Researcher: How does a small binder grip a surface that mixes acidic side chains, which prefer water, with exposed tryptophans and other nonpolar groups? That is the problem on this YubB ferredoxin-like domain-containing protein from Leptospira.

The target sequence is MEYYESIRTSLSLEEIREQIRDTLSVSNIQISECNVTLRSDEFEIELDWTPLNPMRETYENLRTKFRVLRSEREYSILEDWQKILRTFTTHVSIRMMDCYFLYSKVSLEKFCKRVGIEFDCGVFDFDYENDNEWAIAETDDFIFHLSRAYKKNTYHIWNPKECPPGCNYCIDVTVKDSADDREGYGTVWFARWEKIFRDLSCKSIVNYRKSPIH

The starting 63-residue minibinder is RRRRYWRYLLELFEALSEDDQEAFLQAVRDNPDLFRADGGSFYFFLKSIARGFLFNGNDFFRR

The two are predicted to dock like this:
Amino acid sequence: MEYYESIRTSLSLEEIREQIRDTLSVSNIQISECNVTLRSDEFEIELDWTPLNPMRETYENLRTKFRVLRSEREYSILEDWQKILRTFTTHVSIRMMDCYFLYSKVSLEKFCKRVGIEFDCGVFDFDYENDNEWAIAETDDFIFHLSRAYKKNTYHIWNPKECPPGCNYCIDVTVKDSADDREGYGTVWFARWEKIFRDLSCKSIVNYRKSPIH
Amino acid sequence: RRRRYWRYLLELFEALSEDDQEAFLQAVRDNPDLFRADGGSFYFFLKSIARGFLFNGNDFFRR
């Protein structure tokens, strides 16, 4: 599993590296001018200074990539990383968004039924056009948007650097402004999504998280 | 009466900065061939572009 998040931080790359080293068991560190890679037997972290684009209004100055190398505790390791990453950011969000790319043979209808059971959400609105289908539902706390493509590599063509070939699902989870995000910020529902993904035989899972910026 | 997924697309767009909103609109105008690559789903195309700008991980949409 790969997890990506860009953040805004006032810490230096050196300070971030030392805090990761102090918090996690890191066995190897590789440093270049704008990139740091930290490795253990269980995970790999890549830190990259994102150059400011003068054509864009962007906060984020650090791109992070987290890759789990061992599968037996994949999501618990990721949760530990997300907690650490939160300590680096200078902005606290009242709204968060996750995006998952994955492969599953399960139909969109069955996928949505399983999500609906897990989150006790209402009826999904389904639609389709040509070779693509999607569905949306919401609870008091979340908006779920699921989409499935039937043309080969549709998501890879849109996102060649970030989405592996063969993914046929894109799943967005938006945390609504009414949600309490202080204690459950992205961590509680990872375990629930892990269970859903196992039940539905999901593969090639890549997760992107956007922390809102004021 | 609007469907919930069109409201969702609007919310994605509104989460973009003003500069990224302009870039989104320009990308839609300039890339009709991407629309055809996804099997011709107009909503799906728009959502994919907005998602790319939002997550800053899709260099394909940048100029």

Modeller: The binder lays helices 1 and 4 against the target's strands, with helix 3 beside target W158. All structures and binding effects discussed here are computed, not measured.

Researcher: What does L34M/S41A do to the binder?

Modeller: L34 rests on target W158, while S41 contacts target W134 and hydrogen-bonds to N132 and the E129 backbone. The pair is predicted to destabilize the complex greatly, and no reliable pose emerges. Losing the serine hydroxyl may matter, but neither mutation is isolated.

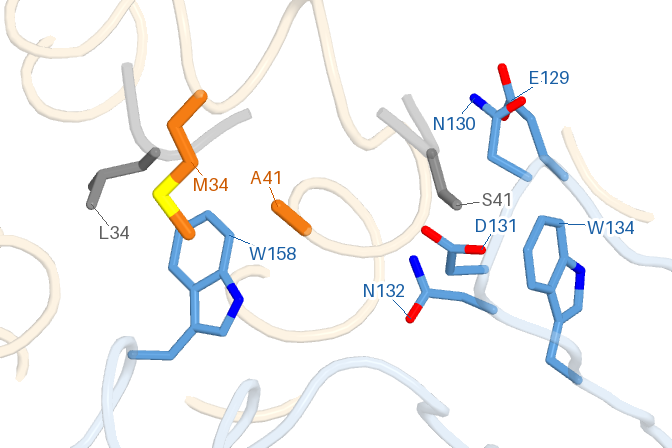
L34M/S41A near target E129, N132, W134 and W158, with old side chains gray, new ones orange and target residues blue. Each close-up shows one of several predicted models, with close polar atoms joined by dashes; a bond that most other predictions lack is treated as absent in the text.

Researcher: And F53L, in helix 4?

Modeller: F53 only grazes target R56. The design is predicted to bind far worse, with no dependable placement. That marginal contact doesn't explain it; perhaps the ring supports the binder's own fold.

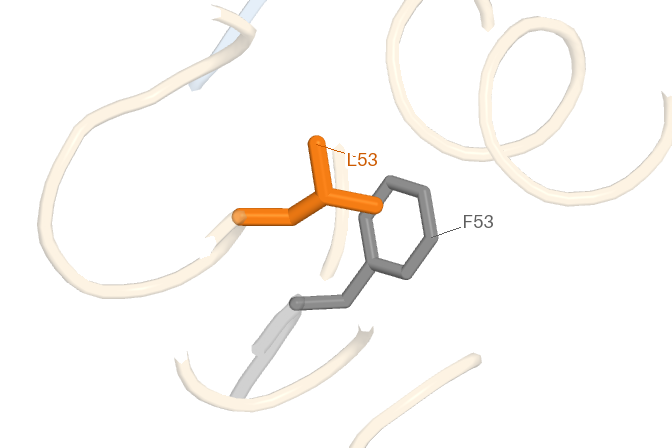
F53L, with no target residue close enough to draw.

Researcher: D20E keeps the charge. How does it fare?

Modeller: D20 forms a salt bridge with target R56. Predicted binding is much worse, and the pose becomes uncertain. The extra methylene may upset the local geometry.

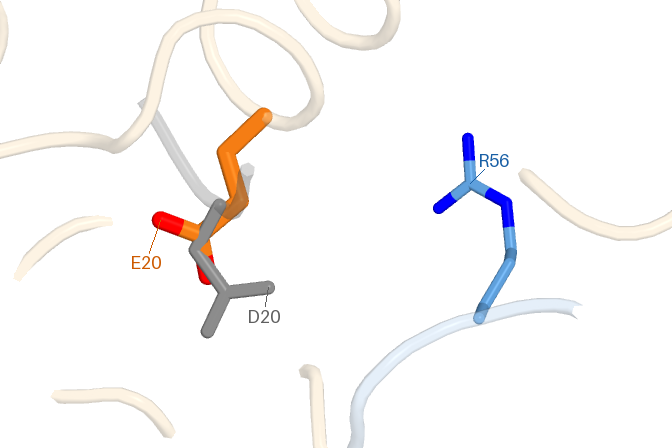
D20E beside target R56.

Researcher: What about N56H/F60H?

Modeller: N56, in a loop, hydrogen-bonds to target R56, and F60, in helix 5, lies against target P160. Together the mutations are predicted to stabilize the complex, so this becomes the baseline on which to build and compare. H56 contacts target E162, and H60 hydrogen-bonds to the target's W158 backbone. Polar rings may suit this edge, though the pair alone cannot show which matters.

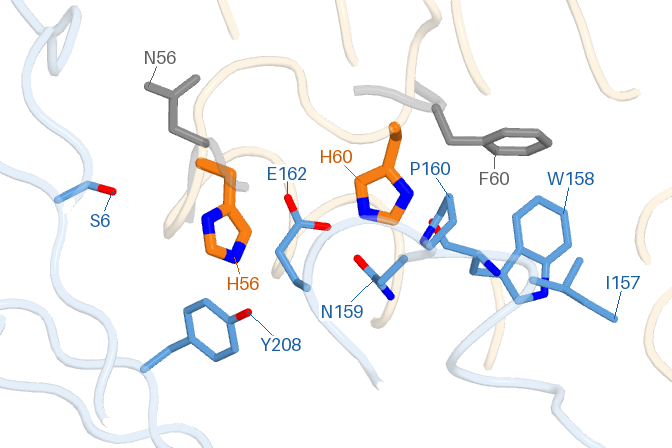
N56H/F60H near target W158, P160 and E162.

Researcher: What happens with F35L/F45Y/F55I?

Modeller: F35 has no lasting target contact, F45 leans on target W158, and F55 nestles among target M97, C99, Y208, R209 and K210. A large destabilization is predicted. Y45 scarcely reaches W158, and I55 retains only C99 and Y208. Lost packing is a likely cause, though F35L could also disturb the fold.

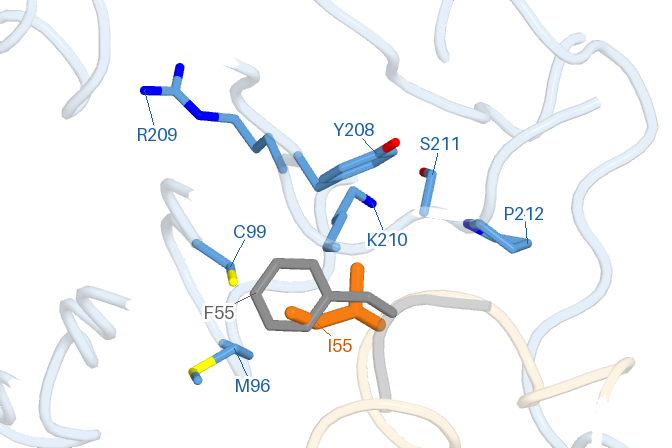
F55I among target C99, Y208, R209 and K210.

Researcher: And A37F/F44Y?

Modeller: A37 brushes target K151, while F44 sits among target N132, W134, S147, A149 and Y155. This design is predicted to bind much worse. F37 meets target T154 and I157, and Y44 hydrogen-bonds to the target's E133 backbone, but binder S41 loses its bonds to E129 and N132. Accommodating the added bulk may displace that loop.

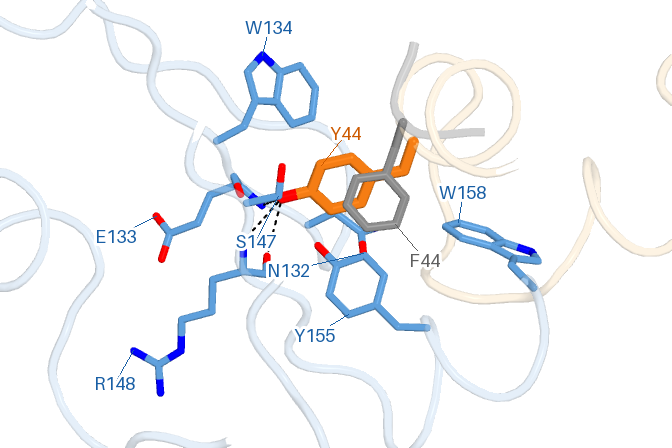
F44Y among target N132, E133, W134 and S147.

Researcher: What does L10E do in helix 1?

Modeller: L10 makes no persistent contact with the target. The mutation is predicted to improve binding and joins the baseline. E10 also stays off the target, but binder R3 gains salt bridges to target D125 and D127, while binder R4 trades its D125 bridge for packing against I136. The benefit is presumably indirect, perhaps through charge balance on this arginine-rich helix.

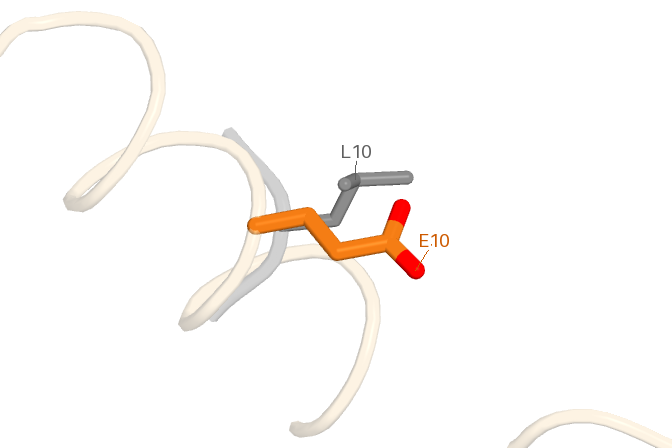
L10E, with no target residue within drawing range.

Researcher: How about R1S?

Modeller: R1, at the binder's tip, has no steady target partner. The design is predicted to bind far worse. S1 grazes target D125, and binder R3 loses its bridges to D125 and D127, although binder R4 and E11 gain bridges. The cost may lie in that rearrangement.

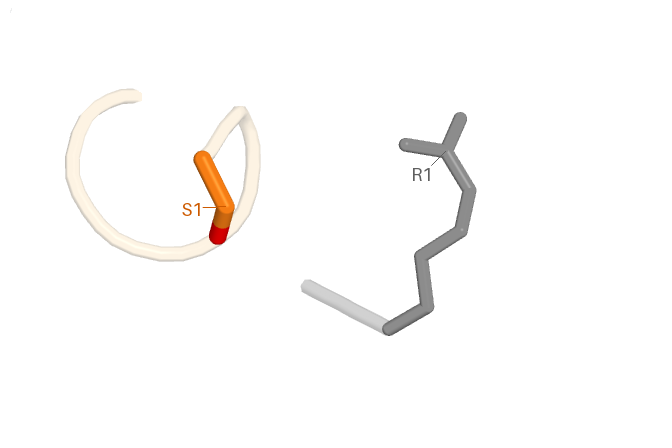
R1S, with no target residue near enough to show.

Researcher: What if H60F restores the original residue?

Modeller: In this baseline H60 lies against target P160. Predicted binding is essentially unchanged, and histidine stays. F60 contacts target N159. This suggests that H60 is dispensable here, and that N56H may have mattered more earlier.

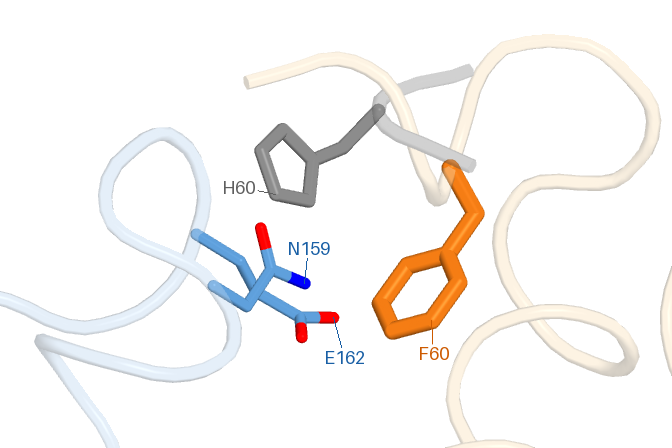
H60F near target N159 and E162.

Researcher: And Y43A?

Modeller: Y43, in helix 4, presses against target W134 and H145 and hydrogen-bonds to the latter. Alanine is predicted to destabilize the complex severely. No credible pose remains, probably because a methyl group replaces neither the ring's packing nor the hydroxyl's bond.

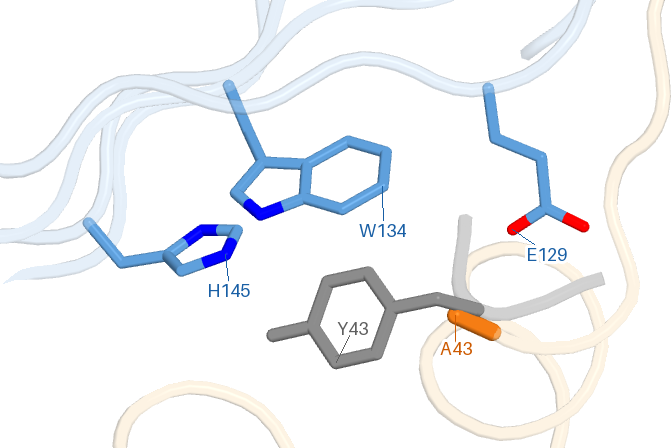
Y43A beside target E129, W134 and H145.

Researcher: What does R62Q do?

Modeller: R62, in the binder's tail, sits near the similarly charged target R56. The design is predicted to bind about as well as the baseline, which stays. Q62 finds no lasting partner, so the repulsion probably costs little.

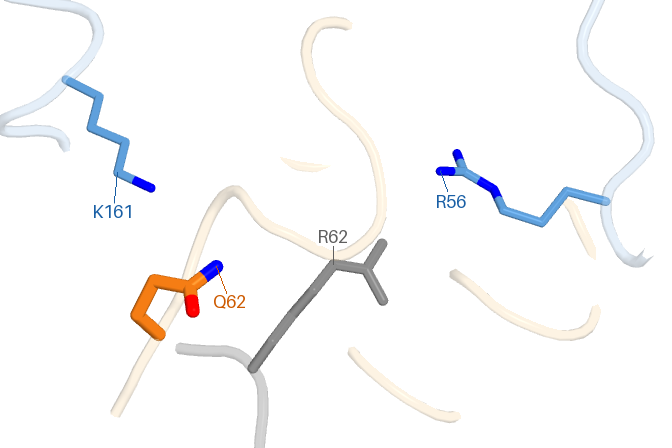
R62Q near target R56 and K161.

Researcher: And S17V/R62E?

Modeller: S17, in a loop, touches target E57, and R62 is still near target R56. Much worse binding is predicted, without a trustworthy pose. Branched valine might strain the loop, but the charge reversal could also be responsible.

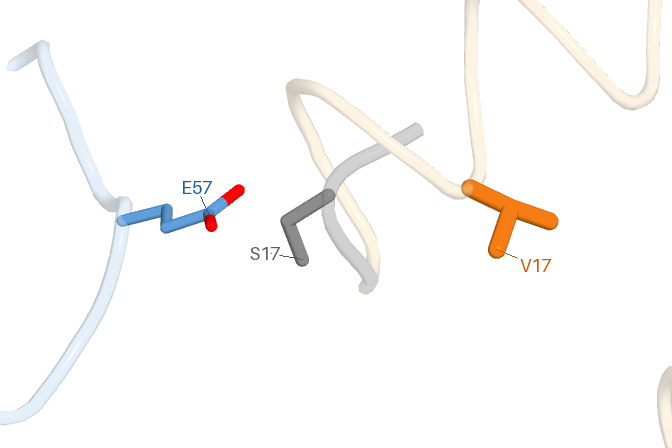
S17V beside target E57.

Researcher: What about Y43F/I49Q?

Modeller: Y43 has its ring against target W134 and its hydrogen bond to H145, while I49 just reaches target W158. These mutations are predicted to destabilize the complex greatly, leaving its arrangement unresolved. Phenylalanine cannot make that bond, and glutamine may weaken the binder's core; either could account for the loss.

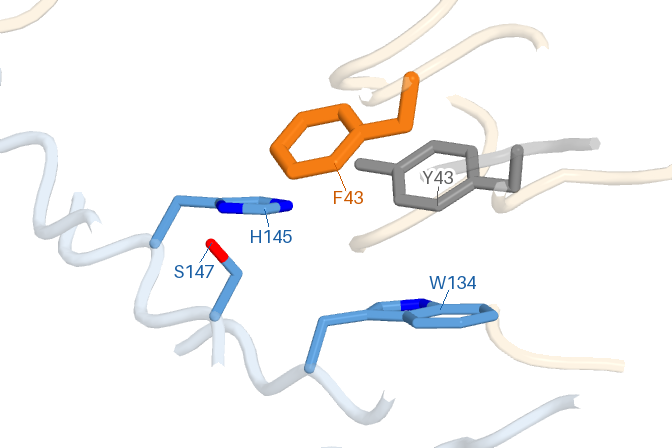
Y43F near target W134, H145 and S147.

Researcher: How does D38S/F44L fare?

Modeller: D38 hydrogen-bonds to target T154 and contacts I157 and W158. F44 fills the space lined by target N132, W134, S147, R148, A149, Y155 and W158. The design is predicted to bind better and becomes the baseline. S38 rests on W158, and L44 keeps N132, W134, S147 and W158. Leucine may fit more easily than an aromatic ring, or a neutral residue may suit the tryptophan better than aspartate does.

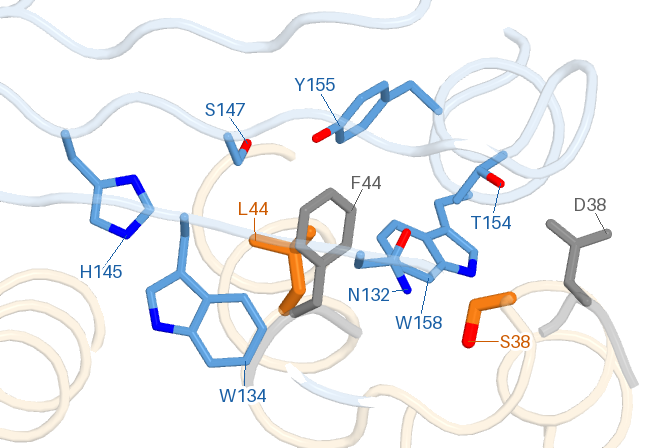
D38S/F44L among target N132, W134, T154 and W158.

Researcher: What follows from R3L/G40K/F61S?

Modeller: R3 bridges to target D125 and D127, the G40 backbone hydrogen-bonds to target N130, and F61 skims target W158. Predicted binding is far worse. The pose shifts: K40 bridges to D127, L3 and S61 hardly touch the target, and binder F42 loses its backbone bond to target E129. The loop may need glycine's flexibility, though the other mutations could share the blame.

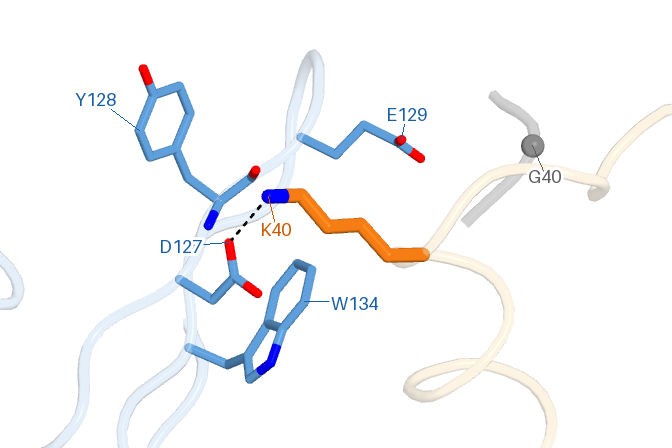
G40K near target D127, Y128, E129 and W134.

Researcher: And Y5S/E11R/A37E?

Modeller: Y5 contacts target W134 and hydrogen-bonds to D127, E11 grazes target I143, and A37 now has no steady partner. The combination is predicted to stabilize the complex and is carried forward. S5 hydrogen-bonds to W134, R11 lies against I143 and bridges to target E138, and E37 brushes target K151 and I157. Binder R3 loses its bridges as R4 takes over D125. Pairing arginine with E138 plausibly helps, but its contribution isn't isolated.

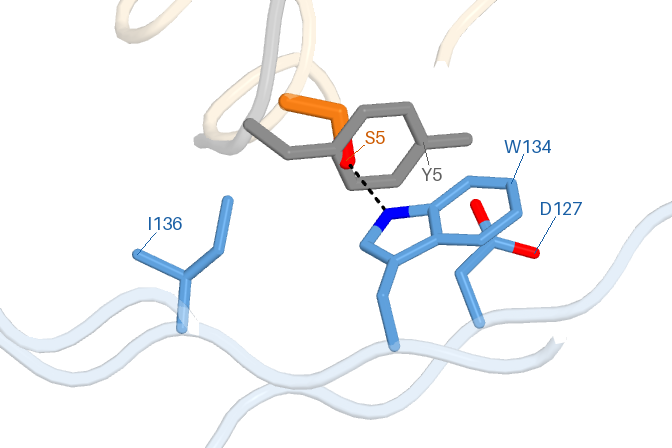
Y5S near target D127, W134 and I136.

Researcher: What does R1S do on this baseline?

Modeller: R1 now lightly touches target D125. Predicted stability is about the same, so the baseline stands. The S1 backbone hydrogen-bonds to D125, and binder R2 gains contact with target E129 and W134. Earlier, this mutation cost binder R3 its salt bridges; here they are already absent, which may explain the tolerance.

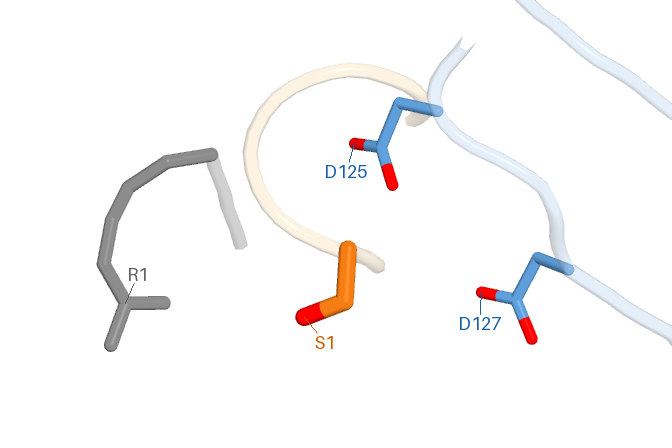
R1S near target D125 and D127.

Researcher: Which design comes out best overall?

Modeller: The one carrying Y5S/L10E/E11R/A37E/D38S/F44L/N56H/F60H. It is predicted to bind far better than the start, with a confidently modelled interface.

Its sequence is RRRRSWRYLERLFEALSEDDQEAFLQAVRDNPDLFRESGGSFYLFLKSIARGFLFHGNDHFRR

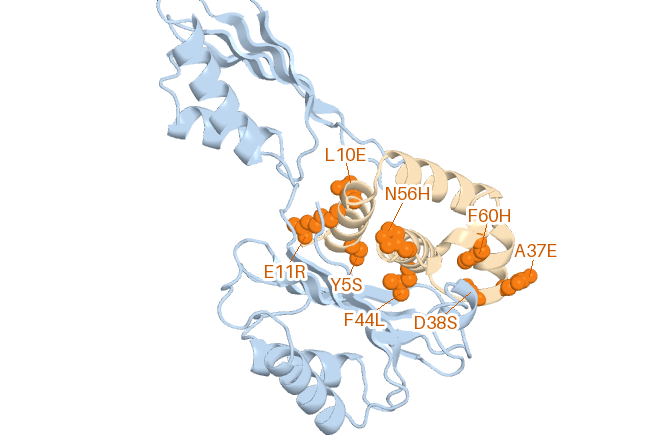
The final complex, with the target pale blue, the binder pale orange and side chains that differ from the start as orange spheres.

Researcher: So what does this target want from a binder?

Modeller: The predictions favor a nonpolar center carried by helix 4. Binder Y43 supplies a ring for target W134 and a hydroxyl for H145, L44 fits between target W134 and W158, and F45 covers W158. Binder F55 spreads a broad ring across the target patch around M97, C99 and Y208. Of these, only position 43 is probed alone.

Around that center, they favor positive side chains facing the target's acids: binder R4 with D125, R11 with E138, K47 with D172 and R51 with E162. Binder Y8 adds a hydrogen bond to D172. Small residues at binder positions 38 to 41 let the backbone and serine hydroxyls bond closely to the target, especially from E129 to N132.

They argue against adding bulk around that loop, trimming the aromatics at binder positions 43, 53 and 55, or assuming that a conservative mutation such as D20E is harmless. Residues with little target contact can also change predicted binding, so each mutation needs judging in the design that carries it.